Interviewer: What surface of the target does this binder cover?

Designer: The target is the sigma subunit of the AP-2 complex. The binder, a 68-residue miniprotein, lays two helices across a mostly helical patch with aromatic and aliphatic side chains in the middle and charged ones around them. All structures and outcomes here come from prediction, and none from measurement.

Interviewer: The target sequence is: MIRFILIQNRAGKTRLAKWYMQFDDDEKQKLIEEVHAVVTVRDAKHTNFVEFRNFKIIYRRYAGLYFCICVDVTDNNLAYLEAIHNFVEVLNEYFHNVCELDLVFNFYKVYTVVDEMFLAGERSGLQTGHFSTRILILRSHDVVIDAECGLALSC

The starting binder is: GLDRLKAEPLAEAERNKHAWQRRSADLEREKGGPLSDAEMERFSAGYWRSMLPIMQKYARKMRAVLAQ

Computed backbone of the complex, before any changes:
């Protein structure tokens, strides 16, 4: 089960934070800082997964950003590495070579892609191609709440 | 209907986004290169602060429609 998803730049600024467990704001801030510290010290010799508290972090670096998924220790590492790759490919199709500024400007759309790919903390089959702007509008309530939490925690 | 009510707040968000994208491009042209990390952080914080009330307005409208 996915516990949370984080996208952070090298400086530790949060570009996306999606929480699938209930954490209070102080705990969310601690988790964000701890994940950043753990993944940024690792180099190319290390595996793309690391034990983290009673969980594990599966991560990859794309476009200068760290894409991190916190899952149960029993979850399949390669399946979630592929999920990160597929998520980036969907973003690339949508934003034509996604970069950090695309996530900043289009945060509300990125949260919708996350919700479609990782429904209720589970991986889902995301169809290649498109999701309509009207579907994005329908899910915007949850997107606003998640974006407010992410912005508050990154400041 | 429902689609019409949702389209107005999204259009406002898209207009605000495009205005900030133009401002970003103007800043890069004025300095002769891409924004530094510090410039990007100040810029993104300002952008997100401008977007939050637009998105909150949309969320309030959606809650009212879904409660009917």

The first round changes the binder's Tyr58 to Asn, in helix 2. What happens?

Designer: Predicted affinity decreases. Tyr58 rests against the target's Ile137 and Ser140 and hydrogen-bonds to the Ile137 backbone. Asparagine is probably too short to do the same, though the variant has no reliable pose to inspect. The start remains the incumbent, the best design so far.

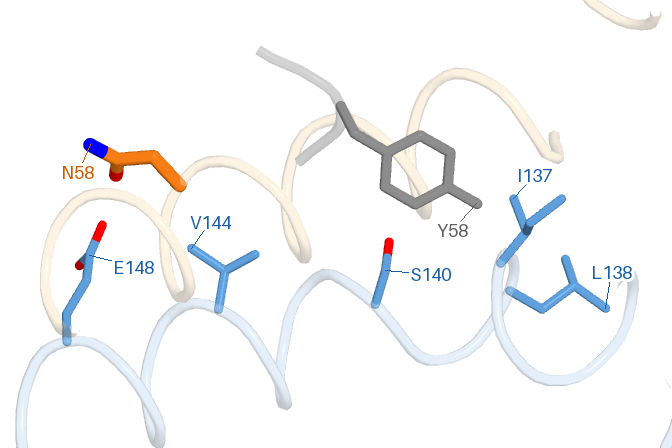
Tyr58 to Asn near target Ile137 and Ser140, with the old side chain gray, the new one orange and target residues blue. The close-ups each come from a single predicted structure, whose polar contacts are dashed; the description keeps to bonds found in a majority of the models.

Interviewer: What about Glu14 to Asn, Ser24 to Met, Tyr47 to Glu and Tyr58 to Arg together?

Designer: The set is predicted to impair binding. In the incumbent, Glu14 on helix 1 hydrogen-bonds to target Tyr108 and pairs with Lys109, while Tyr47 on helix 2 covers target Val104, Phe105 and Phe107. Ser24 only grazes the target. A carboxylate seems ill suited to that greasy patch, but the new geometry is uncertain and no mutation can be singled out.

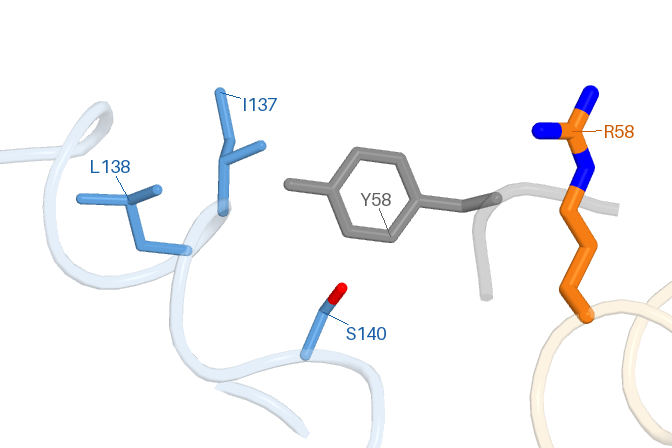
Tyr58 to Arg beside target Ile137, Leu138 and Ser140.

Interviewer: And Glu41 to Pro alone?

Designer: It is predicted to destabilize the complex. Glu41 forms a salt bridge with target Arg15, hydrogen-bonds to Asn9 and leans on Lys13, although the target's like-charged Glu100 is close. The variant cannot be placed reliably, but proline removes the charge and may also distort helix 2.

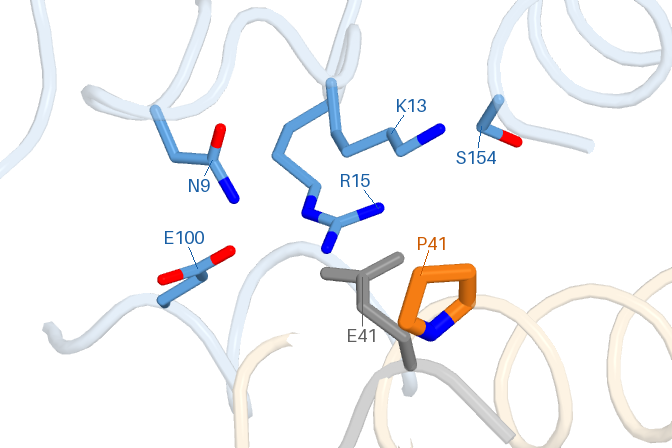
Glu41 to Pro among target Asn9, Lys13, Arg15 and Glu100.

Interviewer: Next come Lys17 to Arg, Gln21 to Glu, Glu41 to Leu and Met51 to Leu.

Designer: That variant scores below the incumbent. Lys17 and Gln21, on helix 1, both touch target Phe105, and Lys17 hydrogen-bonds to target Asn106. Met51 lies against target Phe107 and Tyr108. The new contacts are unresolved, so losing the Glu41 salt bridge is just one possible cause.

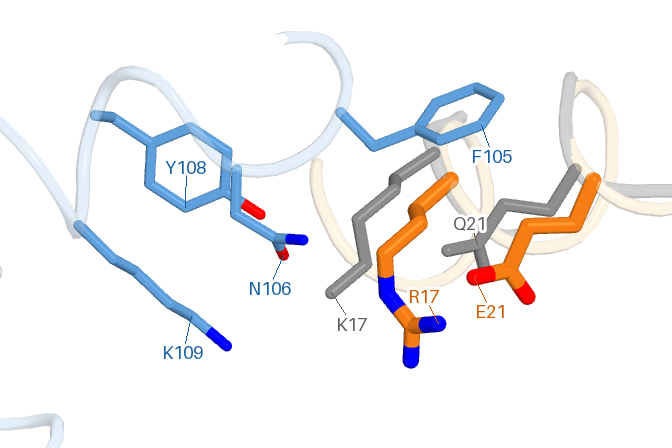
Lys17 to Arg and Gln21 to Glu near target Phe105, Asn106 and Lys109.

Interviewer: How do Lys6 to Trp, Gln21 to Tyr, Glu41 to Trp and Met51 to Tyr fare?

Designer: Together they are predicted to be deleterious. All four replace flexible side chains already in contact, including Lys6 against target Ile137. Rigid rings may not fit those spaces, though there is no dependable pose to confirm it.

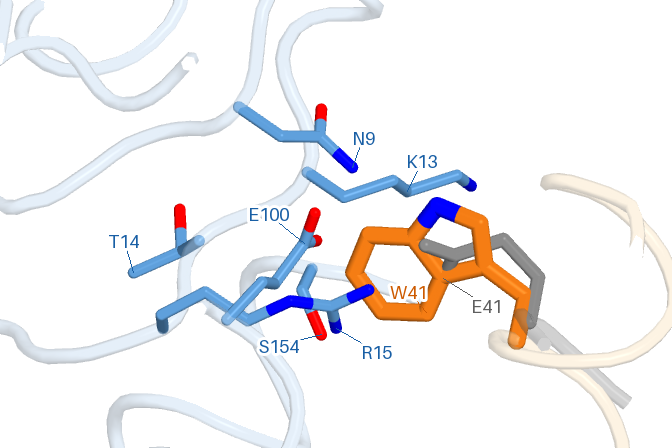
Glu41 to Trp near target Asn9, Lys13, Arg15 and Glu100.

Interviewer: What does Ser44 to Leu do?

Designer: It is predicted to impair binding. Ser44, on helix 2, sits against target Val104. A hydrophobic neighbor should suit valine, so leucine's shape may be the trouble in this setting. Where it would sit is unclear.

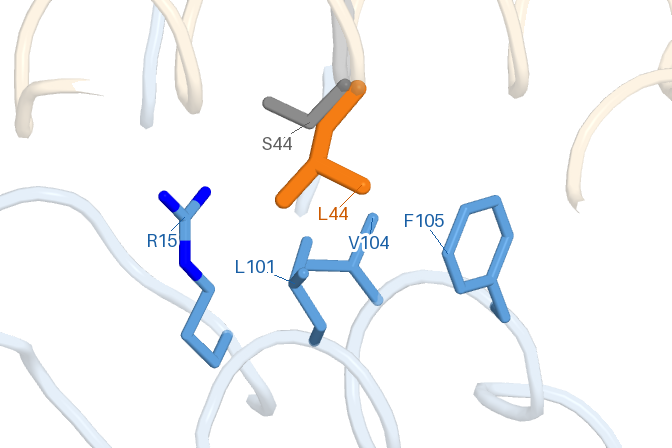
Ser44 to Leu beside target Leu101, Val104 and Phe105.

Interviewer: Then Glu41 to Asp, Tyr47 to Glu, Met51 to Arg and Tyr58 to Asp?

Designer: Predicted affinity decreases. Three side chains that cover nonpolar target surface become charged, and the shorter Asp41 may struggle to reach target Arg15. Burying charges is costly, but with four mutations and no settled pose, that explanation is an inference.

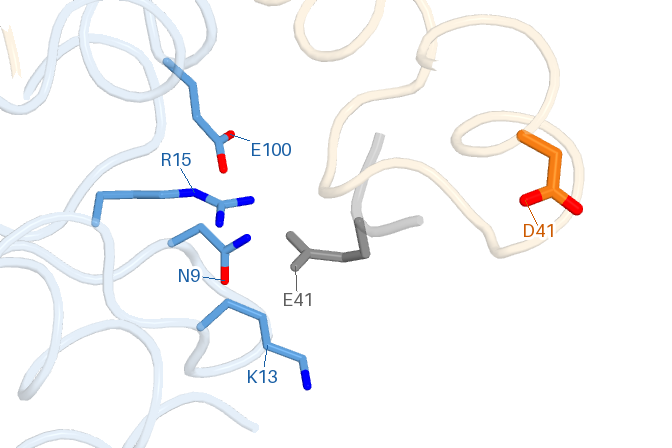
Glu41 to Asp with target Asn9, Lys13, Arg15 and Glu100.

Interviewer: What about Trp48 to Tyr?

Designer: Predicted affinity increases greatly, and this becomes the incumbent. Trp48, on helix 2, contacts target Arg15, Phe107 and Leu151 and hydrogen-bonds to the Val104 backbone. Tyrosine keeps Phe107 and Leu151, gives up Arg15 and the hydrogen bond, and packs against Val104. Elsewhere, the binder's Lys6 and Ser44 lose their packing, and Gln56 loses its hydrogen bond to target Glu148. The contacts alone don't explain the gain; perhaps the smaller ring seats more comfortably.

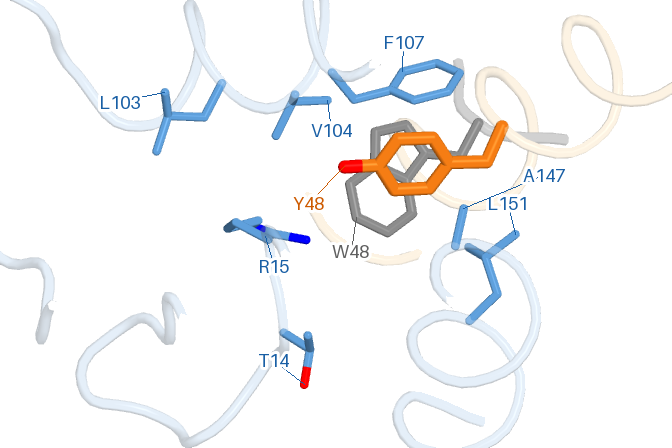
Trp48 to Tyr among target Arg15, Val104, Phe107 and Leu151.

Interviewer: With Tyr48 carried forward, what of Glu14 to Leu, Trp20 to Lys, Glu41 to Leu and Tyr58 to Ser?

Designer: They are predicted to destabilize the complex severely. Trp20 only brushes target Phe105, and Tyr58 has no lasting contact in this incumbent. The two leucines cannot replace the salt bridges to target Lys109 and Arg15, which makes them plausible suspects, though no clear pose emerges.

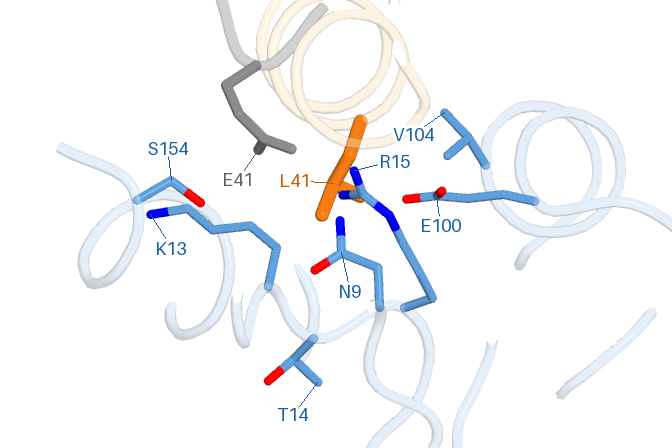
Glu41 to Leu near target Lys13, Arg15 and Glu100.

Interviewer: And Tyr47 to Phe?

Designer: It scores below the incumbent. The ring still covers target Val104, Phe105 and Phe107, but the hydrogen bond to the Phe105 backbone disappears with the hydroxyl. Binder Ser44 regains its packing against Val104, apparently without making up the loss.

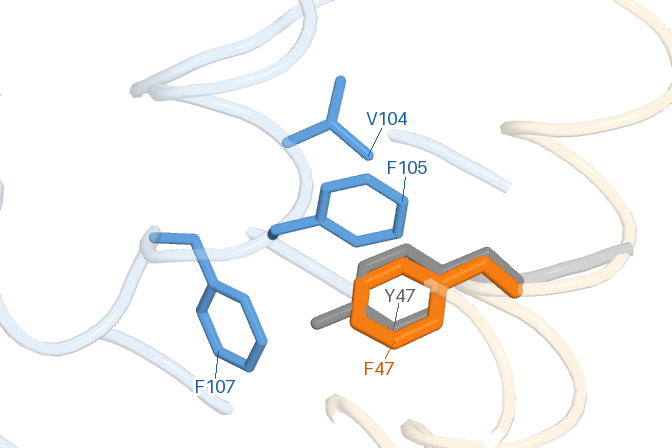
Tyr47 to Phe against target Val104, Phe105 and Phe107.

Interviewer: How about Pro9 to Phe, in helix 1?

Designer: It is predicted to be neutral, so the incumbent stays. Proline has no consistent partner, whereas phenylalanine reaches target Tyr108. The binder shifts: its Tyr48 picks up target Leu153 and its Leu52 picks up target Gly150, while its Met55 leaves Tyr108. The gains and the loss may cancel.

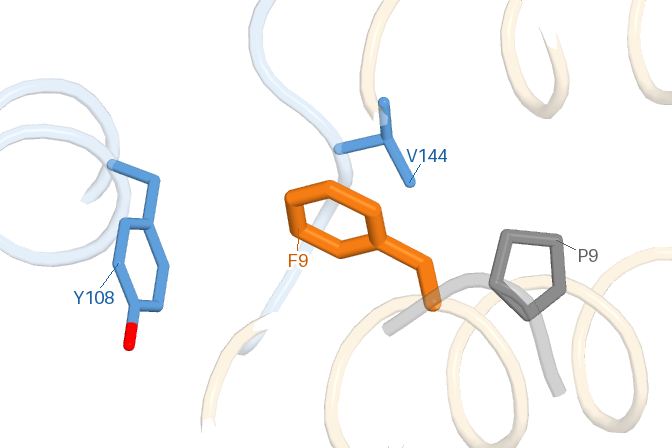
Pro9 to Phe near target Tyr108 and Val144.

Interviewer: The next round has Gln21 to Asn, Gln56 to Asn, Tyr58 to Leu and Ala59 to Gly.

Designer: Predicted affinity decreases sharply. Of these four, only Gln21 has a steady contact in the incumbent, with target Phe105, so contacts hardly account for the size of the drop. The variant's placement is uncertain. Glycine and asparagine are poor helix formers and might weaken the binder's fold.

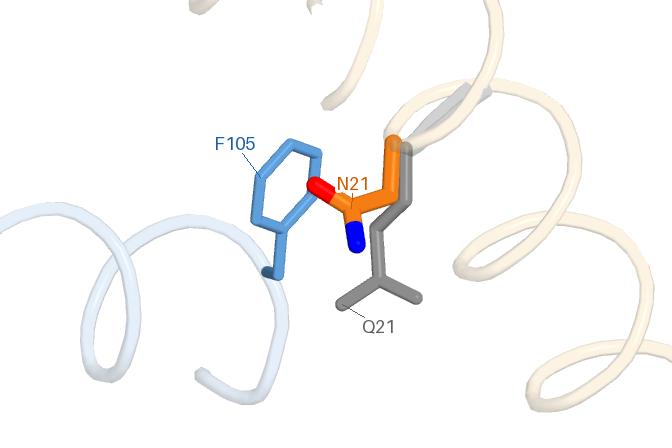
Gln21 to Asn beside target Phe105.

Interviewer: What does Glu41 to Trp do by itself?

Designer: It is predicted to be strongly deleterious. Glu41 still touches target Lys13 and pairs with Arg15. Tryptophan yields no trustworthy pose, and it is both bulky and uncharged. Along with the proline result, this suggests that the salt bridge outweighs any repulsion from target Glu100.

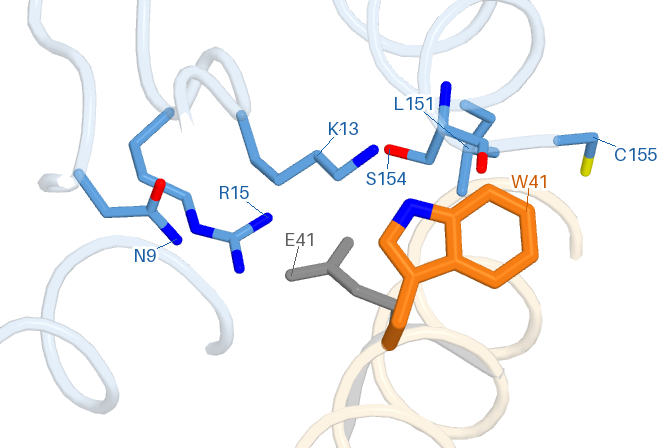
Glu41 to Trp among target Lys13, Arg15 and Leu151.

Interviewer: And Pro9 to Phe, Trp20 to His, Ser44 to Ile and Gln56 to Arg?

Designer: The combination is predicted to improve binding, and all four pass into the new incumbent. Ile44 packs against target Val104, which serine only skims in the previous incumbent. Arg56 forms a salt bridge with target Glu148, where glutamine has no stable contact. Phe9 meets target Tyr108, and His20, like tryptophan, just grazes target Phe105. The pose shifts, and binder Met55 leaves Tyr108.

The added packing and charge pair are plausible contributors, but neither is isolated. Ile44 also has different neighbors from the earlier Leu44, including Tyr48, so the two can't be compared directly.

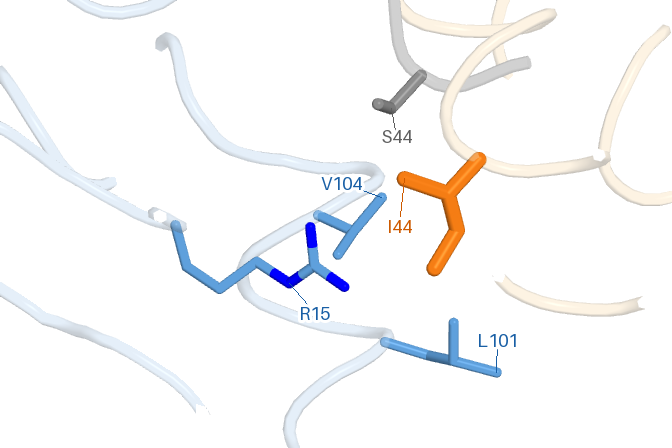
Ser44 to Ile near target Arg15, Leu101 and Val104.

Interviewer: On this background, what happens with Tyr47 to Phe?

Designer: It scores far below the incumbent. Again the ring keeps its packing and loses the hydrogen bond to the target's Phe105 backbone. This time binder Glu14 also loses its hydrogen bond to target Tyr108 and its salt bridge with Lys109. The hydroxyl may help hold both helices in register with the target.

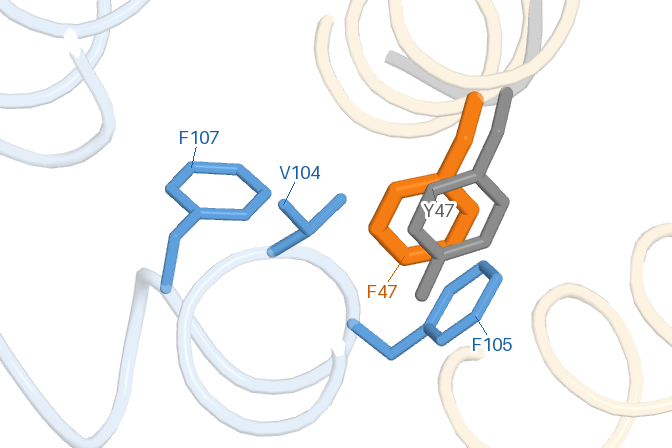
Tyr47 to Phe with target Val104, Phe105 and Phe107.

Interviewer: What about Phe9 to Ile, Tyr48 to Met, Met55 to Leu and Met62 to Val?

Designer: They are predicted to destabilize the complex. In a shifted pose, Ile9 loses hold of target Tyr108, and Met48 keeps target Phe107 but not Val104 or Leu151. Leu55 also keeps Phe107 and trades target Val144 for Tyr108, while position 62 has no steady partner either way. Thinner packing without the two rings may be responsible, though the effects can't be separated.

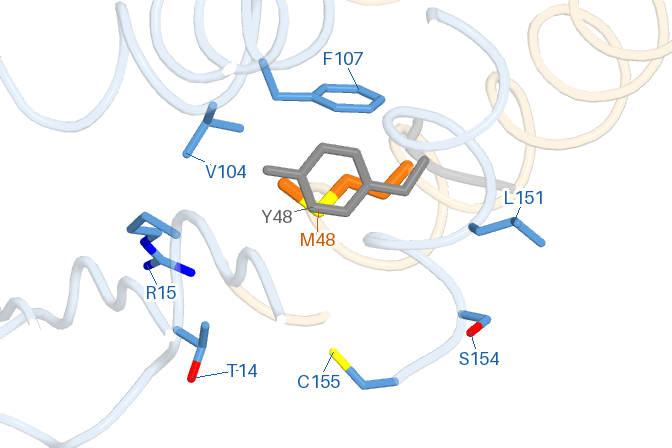
Tyr48 to Met among target Val104, Phe107 and Leu151.

Interviewer: And Tyr58 to Trp?

Designer: Predicted affinity decreases. Neither ring holds a steady target contact, yet the binder moves. Its Lys6 gains target Thr133 and its Phe9 gains target Phe131 and Leu136, while its Lys17 draws away from the like charge of target Lys109. Against that, binder Glu14 loses its hydrogen bond to target Tyr108. The effect seems indirect, and the contacts don't clearly explain it.

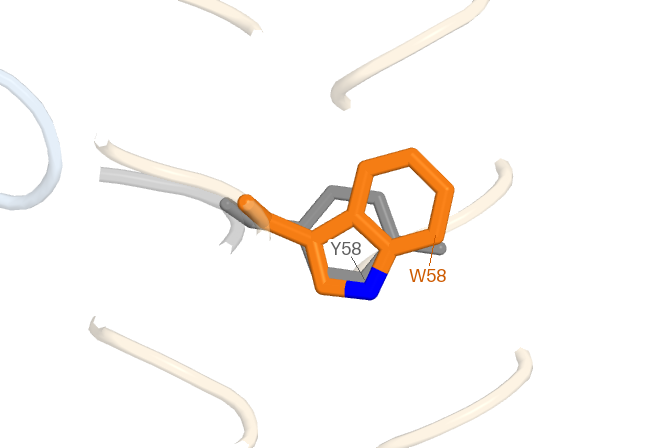
Tyr58 to Trp, with no target residue close enough to be drawn.

Interviewer: Which design ranks highest overall?

Designer: The one carrying Pro9 to Phe, Trp20 to His, Ser44 to Ile, Trp48 to Tyr and Gln56 to Arg. It scores far above the start, and its interface is predicted with confidence.

Its sequence is: GLDRLKAEFLAEAERNKHAHQRRSADLEREKGGPLSDAEMERFIAGYYRSMLPIMRKYARKMRAVLAQ

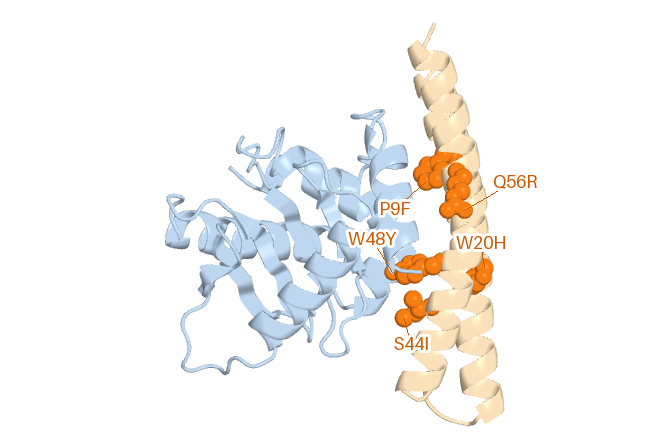
The whole final complex, with the target pale blue, the binder pale orange and side chains that differ from the start as orange spheres.

Interviewer: So what does this target want from a binder?

Designer: The predictions favor aromatic and aliphatic cover over the target's Val104, Phe105, Phe107 and Tyr108. On the binder, the clearest preferences are tyrosine at 47, whose hydroxyl reaches the target backbone, and tyrosine over tryptophan at 48. Phe9, Ala13, Phe43, Ile44, Met51 and Met55 complete the nonpolar face, though none is shown to help on its own.

Around that core, they favor polar partners: binder Glu41 for target Arg15 and, on less direct evidence, Glu14 for target Tyr108 and Lys109, Lys17 for target Asn106, and Arg56 for target Glu148.

They disfavor replacing Glu41, removing the Tyr47 hydroxyl and substituting Tyr58, even where it makes no steady contact. The combined mutations also caution against putting charges on the nonpolar face or poor helix formers in the helices.